User: The target is a GIY-YIG nuclease family protein from the Terrabacteria group.

Target sequence: MTEEAYTYIVRCADGSYYTGWSTDPERRLAAHNSGRGAAYTRARRPVRLVYVERLPTRSAAMRREQSIKRLSRRGKQRLIRAARDAQRGDDAKGG

Starting nanobody: QVQLVESGGGLVQPGRSLRLSCAASGYSPPILLAAWYRQAPGKQRELVASIINTGSTSYADSVKGRFTISRDNGKNTVYLQMNSLKPEDTAVYYCNVNVGPYWGQGTQVTVSS

Predicted complex (target, then binder):
């Protein structure tokens, strides 16, 4: 169904990170790149997705977004790396 | 050098099926989100379907129940199965990964009697 919620991180063109949440991350991220998103990302286009996490509710996704925003830049990088390493492991098993 | 290559398009009669493929070469980040877009002449590019690495999918209302997005685990390949094709599905179809800036040439789908 289409009711799931997600917390995400994008990497901006200047190398900075922007954290958000959405029930439809593809549409939201496309909005960022078209200039209809947040002012921060509009000035730093193009952005690309580097982290996504499914949460059971919109409230959980919003809380997770706030938690990730409080991380330092290195904290965000560690989170992104760990998720990337887990995805690479899953792809190898599924391959 | 990132390259997206779409394939599988063609000219078909209404009611028929096509399967589109997208290969992403030179792209080293994991694909967390993949999508198919389409663009008909004189129209804006529109989102058709998306799939997240956890398997959750989303579809435009105009294609729900007819189109299925999927990906091959462990490969940088994304698919769009298009059933019950209609003339309004006529467009160039493009894939995109991680909502990034890379686009291929697309693959033409034409549905006509």
């Amino acid at each position: 169904m289409t009711e799931e919620a997600y917390t995400y991180i994008v990497r901006c063109a200047d190398g900075s990170y922007y954290t958000g949440w959405s029930t439809d991350p593809e549409r939201r991220l496309a909005a960022h790149n078209s200039g209809r998103g947040a002012a921060y990302t509009r000035a730093r286009r193009p952005v690309r997705l580097v982290y996504v996490e499914r949460l059971p509710t919109r409230s959980a996704a919003m809380r997770r977004e706030q938690s990730i925003k409080r991380l330092s830049r290195r904290g965000k990088q560690r989170l992104i790396r760990a998720a990337r390493d887990a995805q690479r492991g899953d792809d190898a098993k599924g391959g | 050098q990132v390259q997206l290559v779409e394939s599988g398009g063609g000219l078909v009669q209404p009611g028929r099926s096509l399967r589109l493929s997208c290969a992403a070469s030179g792209y080293s980040p994991p694909i967390l989100l993949a999508a198919w877009y389409r663009q008909a002449p004189g129209k804006q590019r529109e989102l058709v379907a998306s799939i997240i690495n956890t398997g959750s999918t989303s579809y435009a209302d105009s294609v729900k129940g007819r189109f299925t997005i999927s990906r091959d685990n462990g490969k940088n390949t994304v698919y769009l199965q298009m059933n019950s094709l209609k003339p309004e599905d006529t467009a160039v179809y493009y894939c995109n990964v991680n909502v990034g800036p890379y686009w291929g040439q697309g693959t033409q789908v034409t549905v006509s009697s």

Expert: All structures and effects discussed here are model predictions, untested by experiment.

User: Numbering each chain sequentially, the first step is V99→G in the binder's CDR3. V99 rests against target L29, and its backbone hydrogen-bonds to N33. What happens?

Expert: Predicted binding is essentially unchanged, so the starting design remains the reference, the best so far. Glycine only grazes L29, and the pose shifts. Binder Y37 loses target E26 while CDR2 gains contacts with target R54 and E4, so losses and gains may cancel.

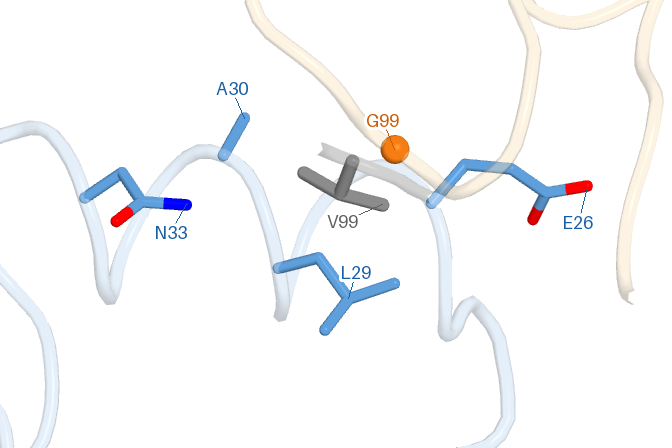
V99→G near target E26, L29 and N33, with the old side chain gray, the new one orange and target residues blue. In every panel, a dashed line is a polar contact in that particular model; the text follows the consensus of the predictions, so the two can differ.

User: What about I52→V in CDR2? The isoleucine lies against target Y6, P25 and V52.

Expert: Predicted binding is about the same, and the reference stays. The shorter valine keeps target Y6 and V52 but loses P25, suggesting that this particular contact adds little.

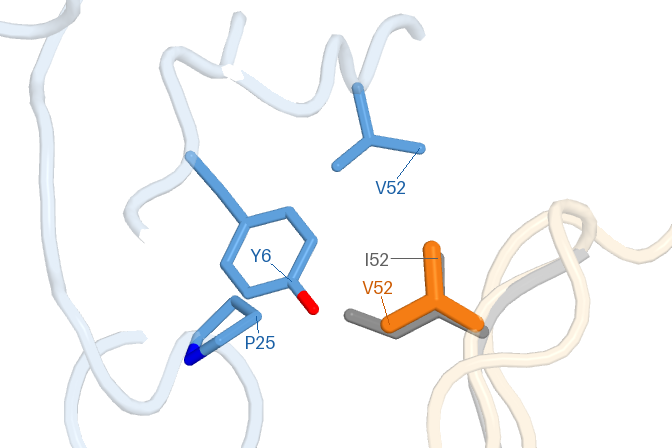
I52→V with target Y6, P25 and V52.

User: And S58→G + V99→R? S58 in CDR2 brushes target D24, and V99 meets target L29 and N33.

Expert: The pair is predicted to weaken binding greatly and is dropped. No reliable pose emerges. Arginine may be too bulky beside L29, but its effect cannot be separated from that of the glycine.

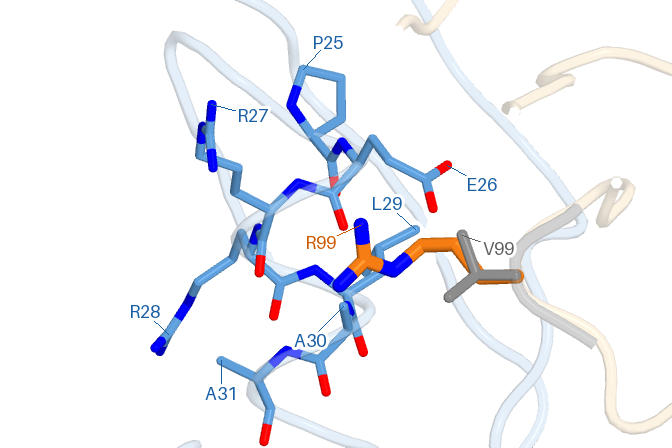
V99→R laid onto the earlier pose, near target E26, L29 and A30.

User: Next is G100→S in CDR3, where the glycine lightly touches target V47 and R48.

Expert: Predicted binding is improved, and this becomes the reference. Serine makes no lasting target contact, although binder R71 gains a salt bridge to target D91. Local contacts don't explain the gain; perhaps replacing a flexible glycine steadies the loop.

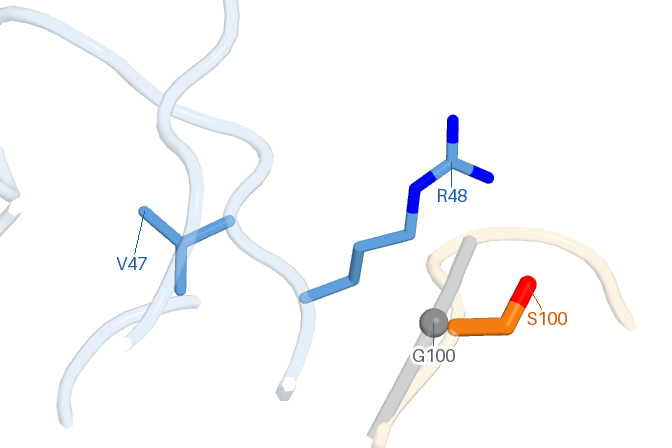
G100→S beside target V47 and R48.

User: With S100 in place, what does S58→Y do? S58 now has no stable contact with the target.

Expert: It is computed to be highly unfavorable, leaving no dependable pose, so serine stays. An aromatic ring may not fit at this edge of the interface, even though the serine looks idle.

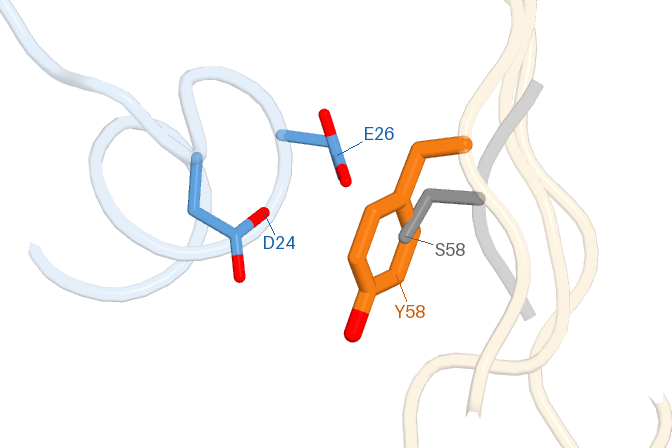
S58→Y near target D24 and E26.

User: How about L33→V in CDR1? The leucine sits against target P25, E26 and L49.

Expert: Predicted binding is much weaker, and the swap is discarded. The binder can no longer be placed with confidence. Valine is one carbon shorter and plausibly cannot fill the space between those residues.

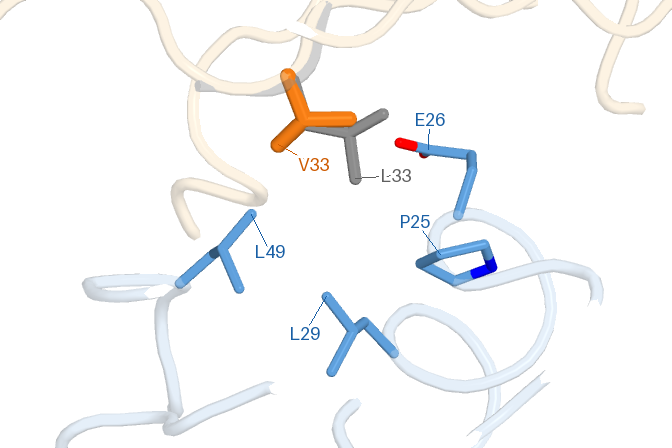
L33→V laid onto the earlier pose, among target P25, E26, L29 and L49.

User: Then L33→I + N98→D? L33 touches that same patch, and N98 in CDR3 shares a backbone hydrogen bond with target L49.

Expert: Together they are predicted to boost binding greatly, and both enter the reference. I33 keeps the leucine's partners, and D98 keeps the backbone bond. Elsewhere, binder P30, L32 and T54 gain target R88, V52 and R54 respectively, while binder I52 loses target V52. Isoleucine offers leucine's volume in another shape, and aspartate adds a negative charge that might suit nearby target R48. Either could help seat the binder, so neither takes the credit alone.

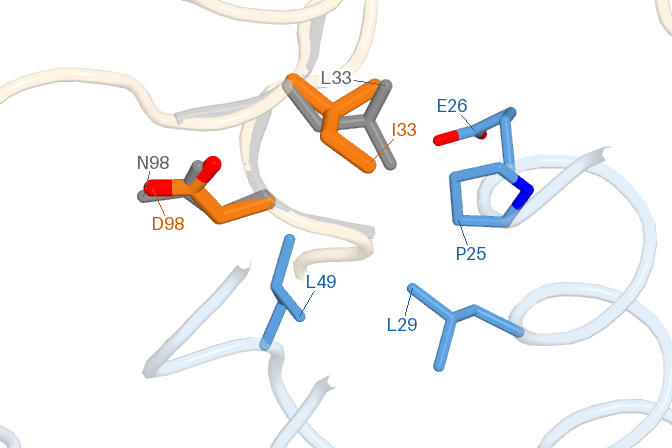
L33→I + N98→D with target P25, E26, L29 and L49.

User: What of D98→F + P101→Y in CDR3? D98 holds the backbone bond to target L49, and P101 leans on target P46.

Expert: Predicted binding is sharply reduced, so the reference holds. There is no trustworthy pose to inspect. Two new aromatic rings may crowd the loop where it pairs with the target strand.

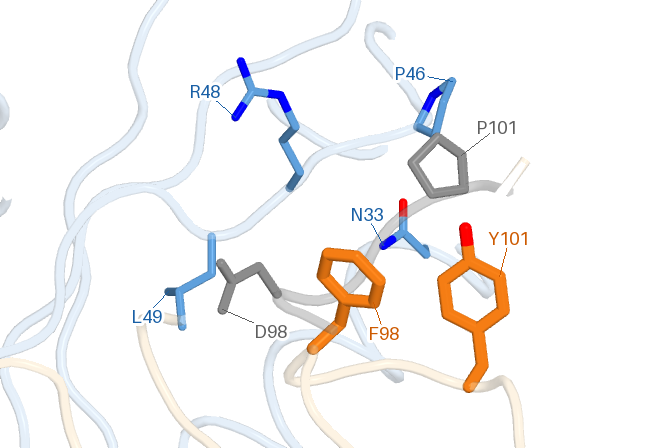
D98→F + P101→Y near target N33, P46, R48 and L49.

User: And N53→S + P101→Y? N53 in CDR2 hydrogen-bonds to target Q87, while P101 contacts target P46.

Expert: This step is predicted to diminish binding and is not kept. Y101 lies against target N33 and P46, and binder I52 regains target V52. S53 only skims target V52 and Q87, so the lost hydrogen bond is a plausible cost, though the tyrosine may contribute.

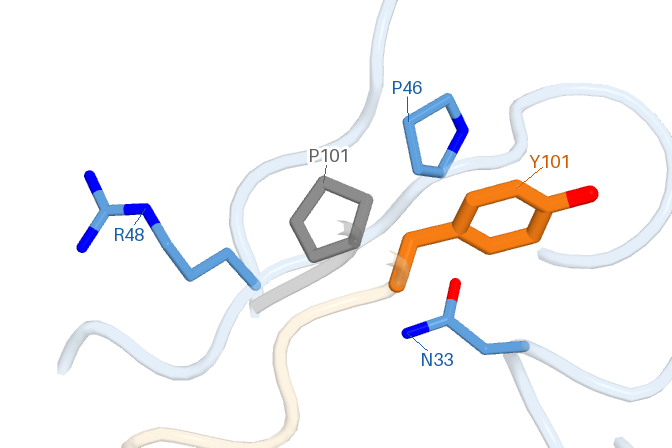
P101→Y with target N33, P46 and R48.

User: What does S100→E do? The serine just reaches target R48.

Expert: It is computed to be very unfavorable, and S100 stays. No convincing pose remains, despite the prospect of a salt bridge with R48. The longer, charged side chain may be hard to accommodate beside the target strand.

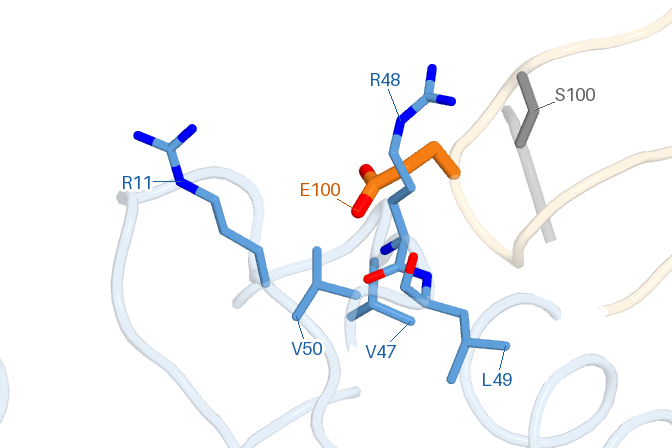
S100→E laid onto the earlier pose, near target R11, V47, R48 and L49.

User: How does V99→F fare? In the reference, the valine contacts target L29.

Expert: Predicted binding is far weaker, so the swap is rejected. Phenylalanine reaches target P25, E26 and L29, but the pose shifts. CDR2 picks up target R54 and binder I33 gains target V52, while binder S28 and P30 lose their hold on the helix carrying target Q87 and R88. The ring seems to make room for itself by displacing the binder.

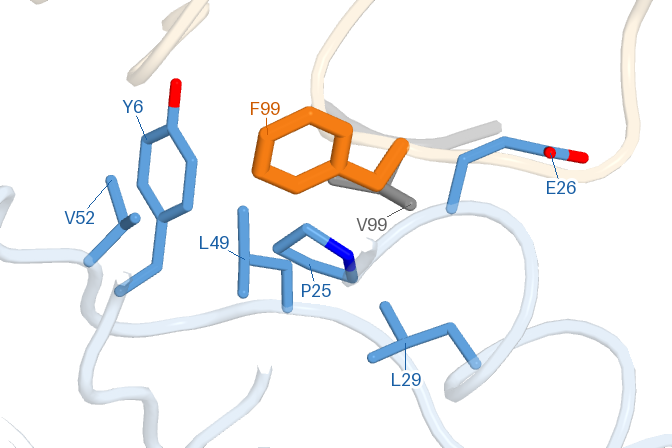
V99→F with the old binder laid onto the new pose, near target P25, E26 and L29.

User: Next is P29→I + S58→F. P29 in CDR1 grazes target R84 and R88, and S58 brushes target D24.

Expert: The combination is predicted to weaken binding severely and is set aside. It yields no reliable pose. Phenylalanine may repeat the trouble with tyrosine at 58, and removing proline may also loosen CDR1.

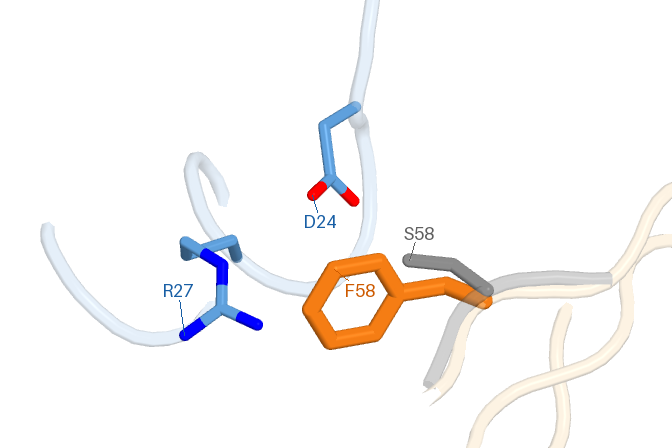
S58→F laid onto the earlier pose, beside target D24 and R27.

User: What about V99→G on the current reference, where the valine still rests on target L29?

Expert: This time predicted binding is stronger, and G99 joins the reference. Glycine lightly touches target L29, N33, V47 and R48, while binder T54 loses target R54. Those contacts hardly explain the gain, but with I33, D98 and S100 present, a flexible glycine may let the loop settle better. A swap that is neutral in one background can matter in another.

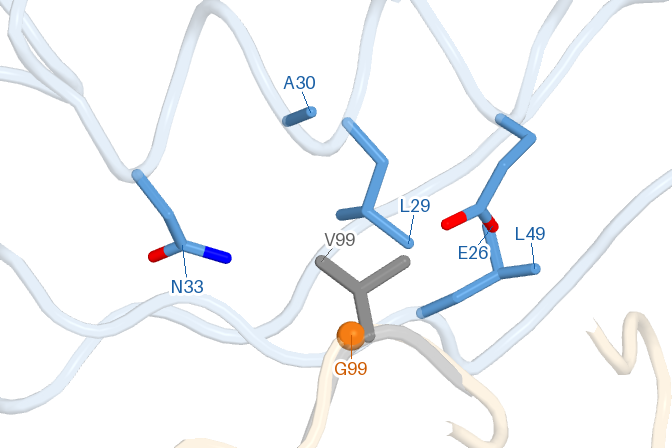
V99→G among target E26, L29, N33 and L49.

User: And Y27→A + D98→T? Y27 in CDR1 skims target L49, whose backbone bonds to binder D98.

Expert: Predicted binding is greatly reduced, with no credible pose, and neither swap is kept. Branched threonine might disturb the backbone pairing, or CDR1 might need the tyrosine for its shape.

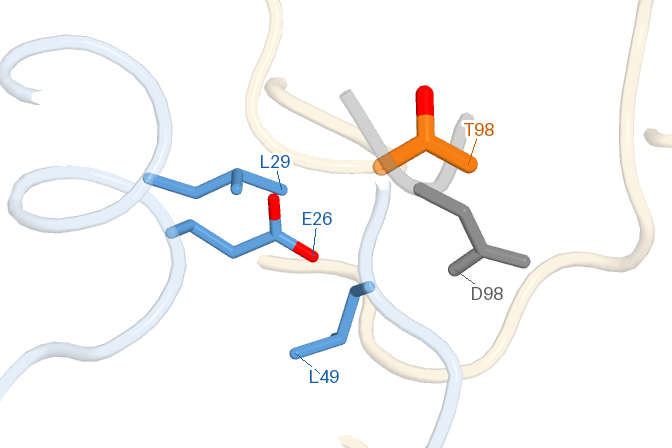
D98→T near target E26, L29 and L49.

User: What happens with S50→T + G99→K? S50 in CDR2 sits against target E26, and G99 grazes target L29, N33, V47 and R48.

Expert: The pair is computed to be strongly unfavorable, so the reference stands. The pose is uncertain. Crowding by lysine would fit the other large residues at 99, although threonine's extra methyl could also press on E26.

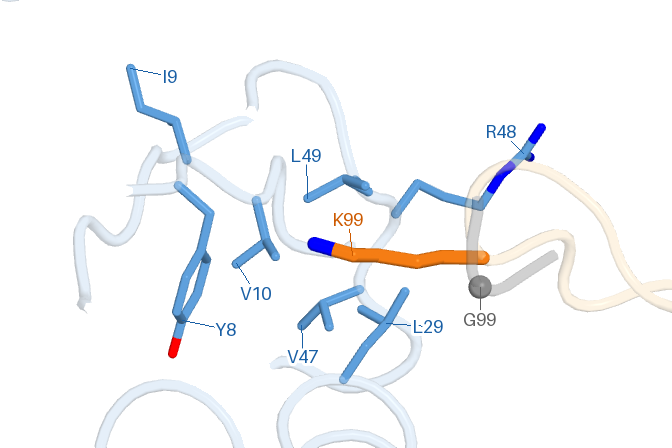
G99→K laid onto the earlier pose, near target L29, V47, R48 and L49.

User: How about S100→K + P101→H? S100 has no steady partner, and P101 lies against target P46 and R48.

Expert: These swaps are predicted to diminish binding markedly and are dropped. The binder finds no well-defined position. Lysine may be repelled by R48, and losing proline may relax the loop, but neither effect is isolated.

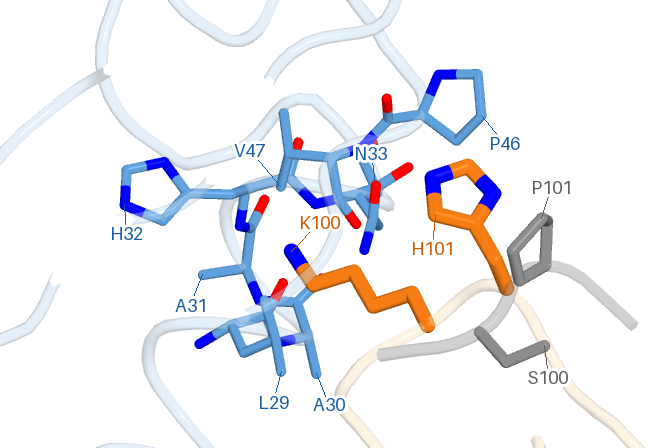
S100→K + P101→H laid onto the earlier pose, near target N33, P46 and V47.

User: And I33→Y + S58→E? I33 contacts target P25, E26 and L49, while S58 lightly touches target D24.

Expert: Predicted binding is much weaker, and the reference is retained. Without a dependable pose, the cause is a guess: tyrosine may overfill the space at 33, and glutamate may be repelled by D24.

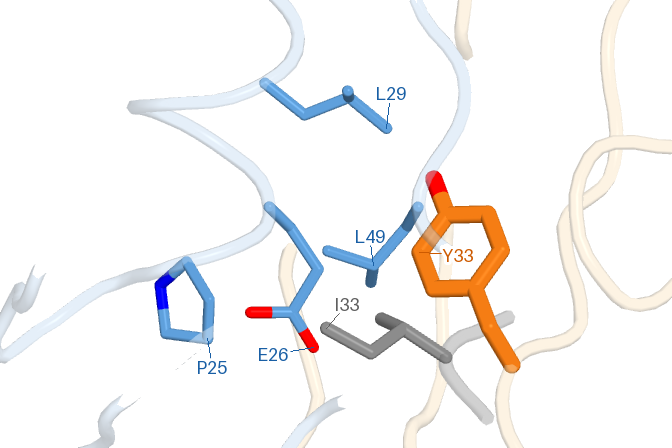
I33→Y with target P25, E26, L29 and L49.

User: Which design comes out best overall?

Expert: The one carrying L33→I + N98→D + V99→G + G100→S. Its predicted binding is far stronger than the starting design's, and its interface is modelled with confidence.

Final sequence: QVQLVESGGGLVQPGRSLRLSCAASGYSPPILIAAWYRQAPGKQRELVASIINTGSTSYADSVKGRFTISRDNGKNTVYLQMNSLKPEDTAVYYCNVDGSPYWGQGTQVTVSS

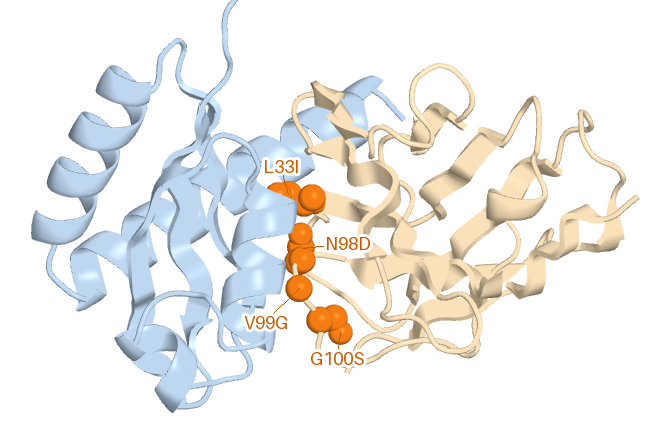
The whole final complex, with the target pale blue, the binder pale orange and the side chains that differ from the start as orange spheres.

User: So what does this target want from a binder?

Expert: The predictions favor a nonpolar CDR1 surface. Binder L32 covers the target strand from L49 to V52, I33 fits against target P25, E26 and L49, and P29 and P30 meet the helix bearing target R84, Q87 and R88. Position 33 appears to need an aliphatic side chain of leucine's size, with valine too small.

Polar contacts surround this. Binder Y37 hydrogen-bonds to target E26, which binder A35, L47 and S50 also enclose. N53 bonds to target Q87, and S56 to target E4 and Y6, while binder position 52 accepts isoleucine or valine. Several of these residues are never varied, so their importance is inferred from contacts alone.

In CDR3, the predictions favor compact residues: aspartate at 98, with its backbone paired to target L49, then glycine, serine and a proline against target P46 and R48. They argue most directly against phenylalanine at 99, glutamate at 100 and tyrosine at 58. Paired swaps suggest, less firmly, avoiding other bulky or charged residues at those three positions, however little the existing residue touches the target.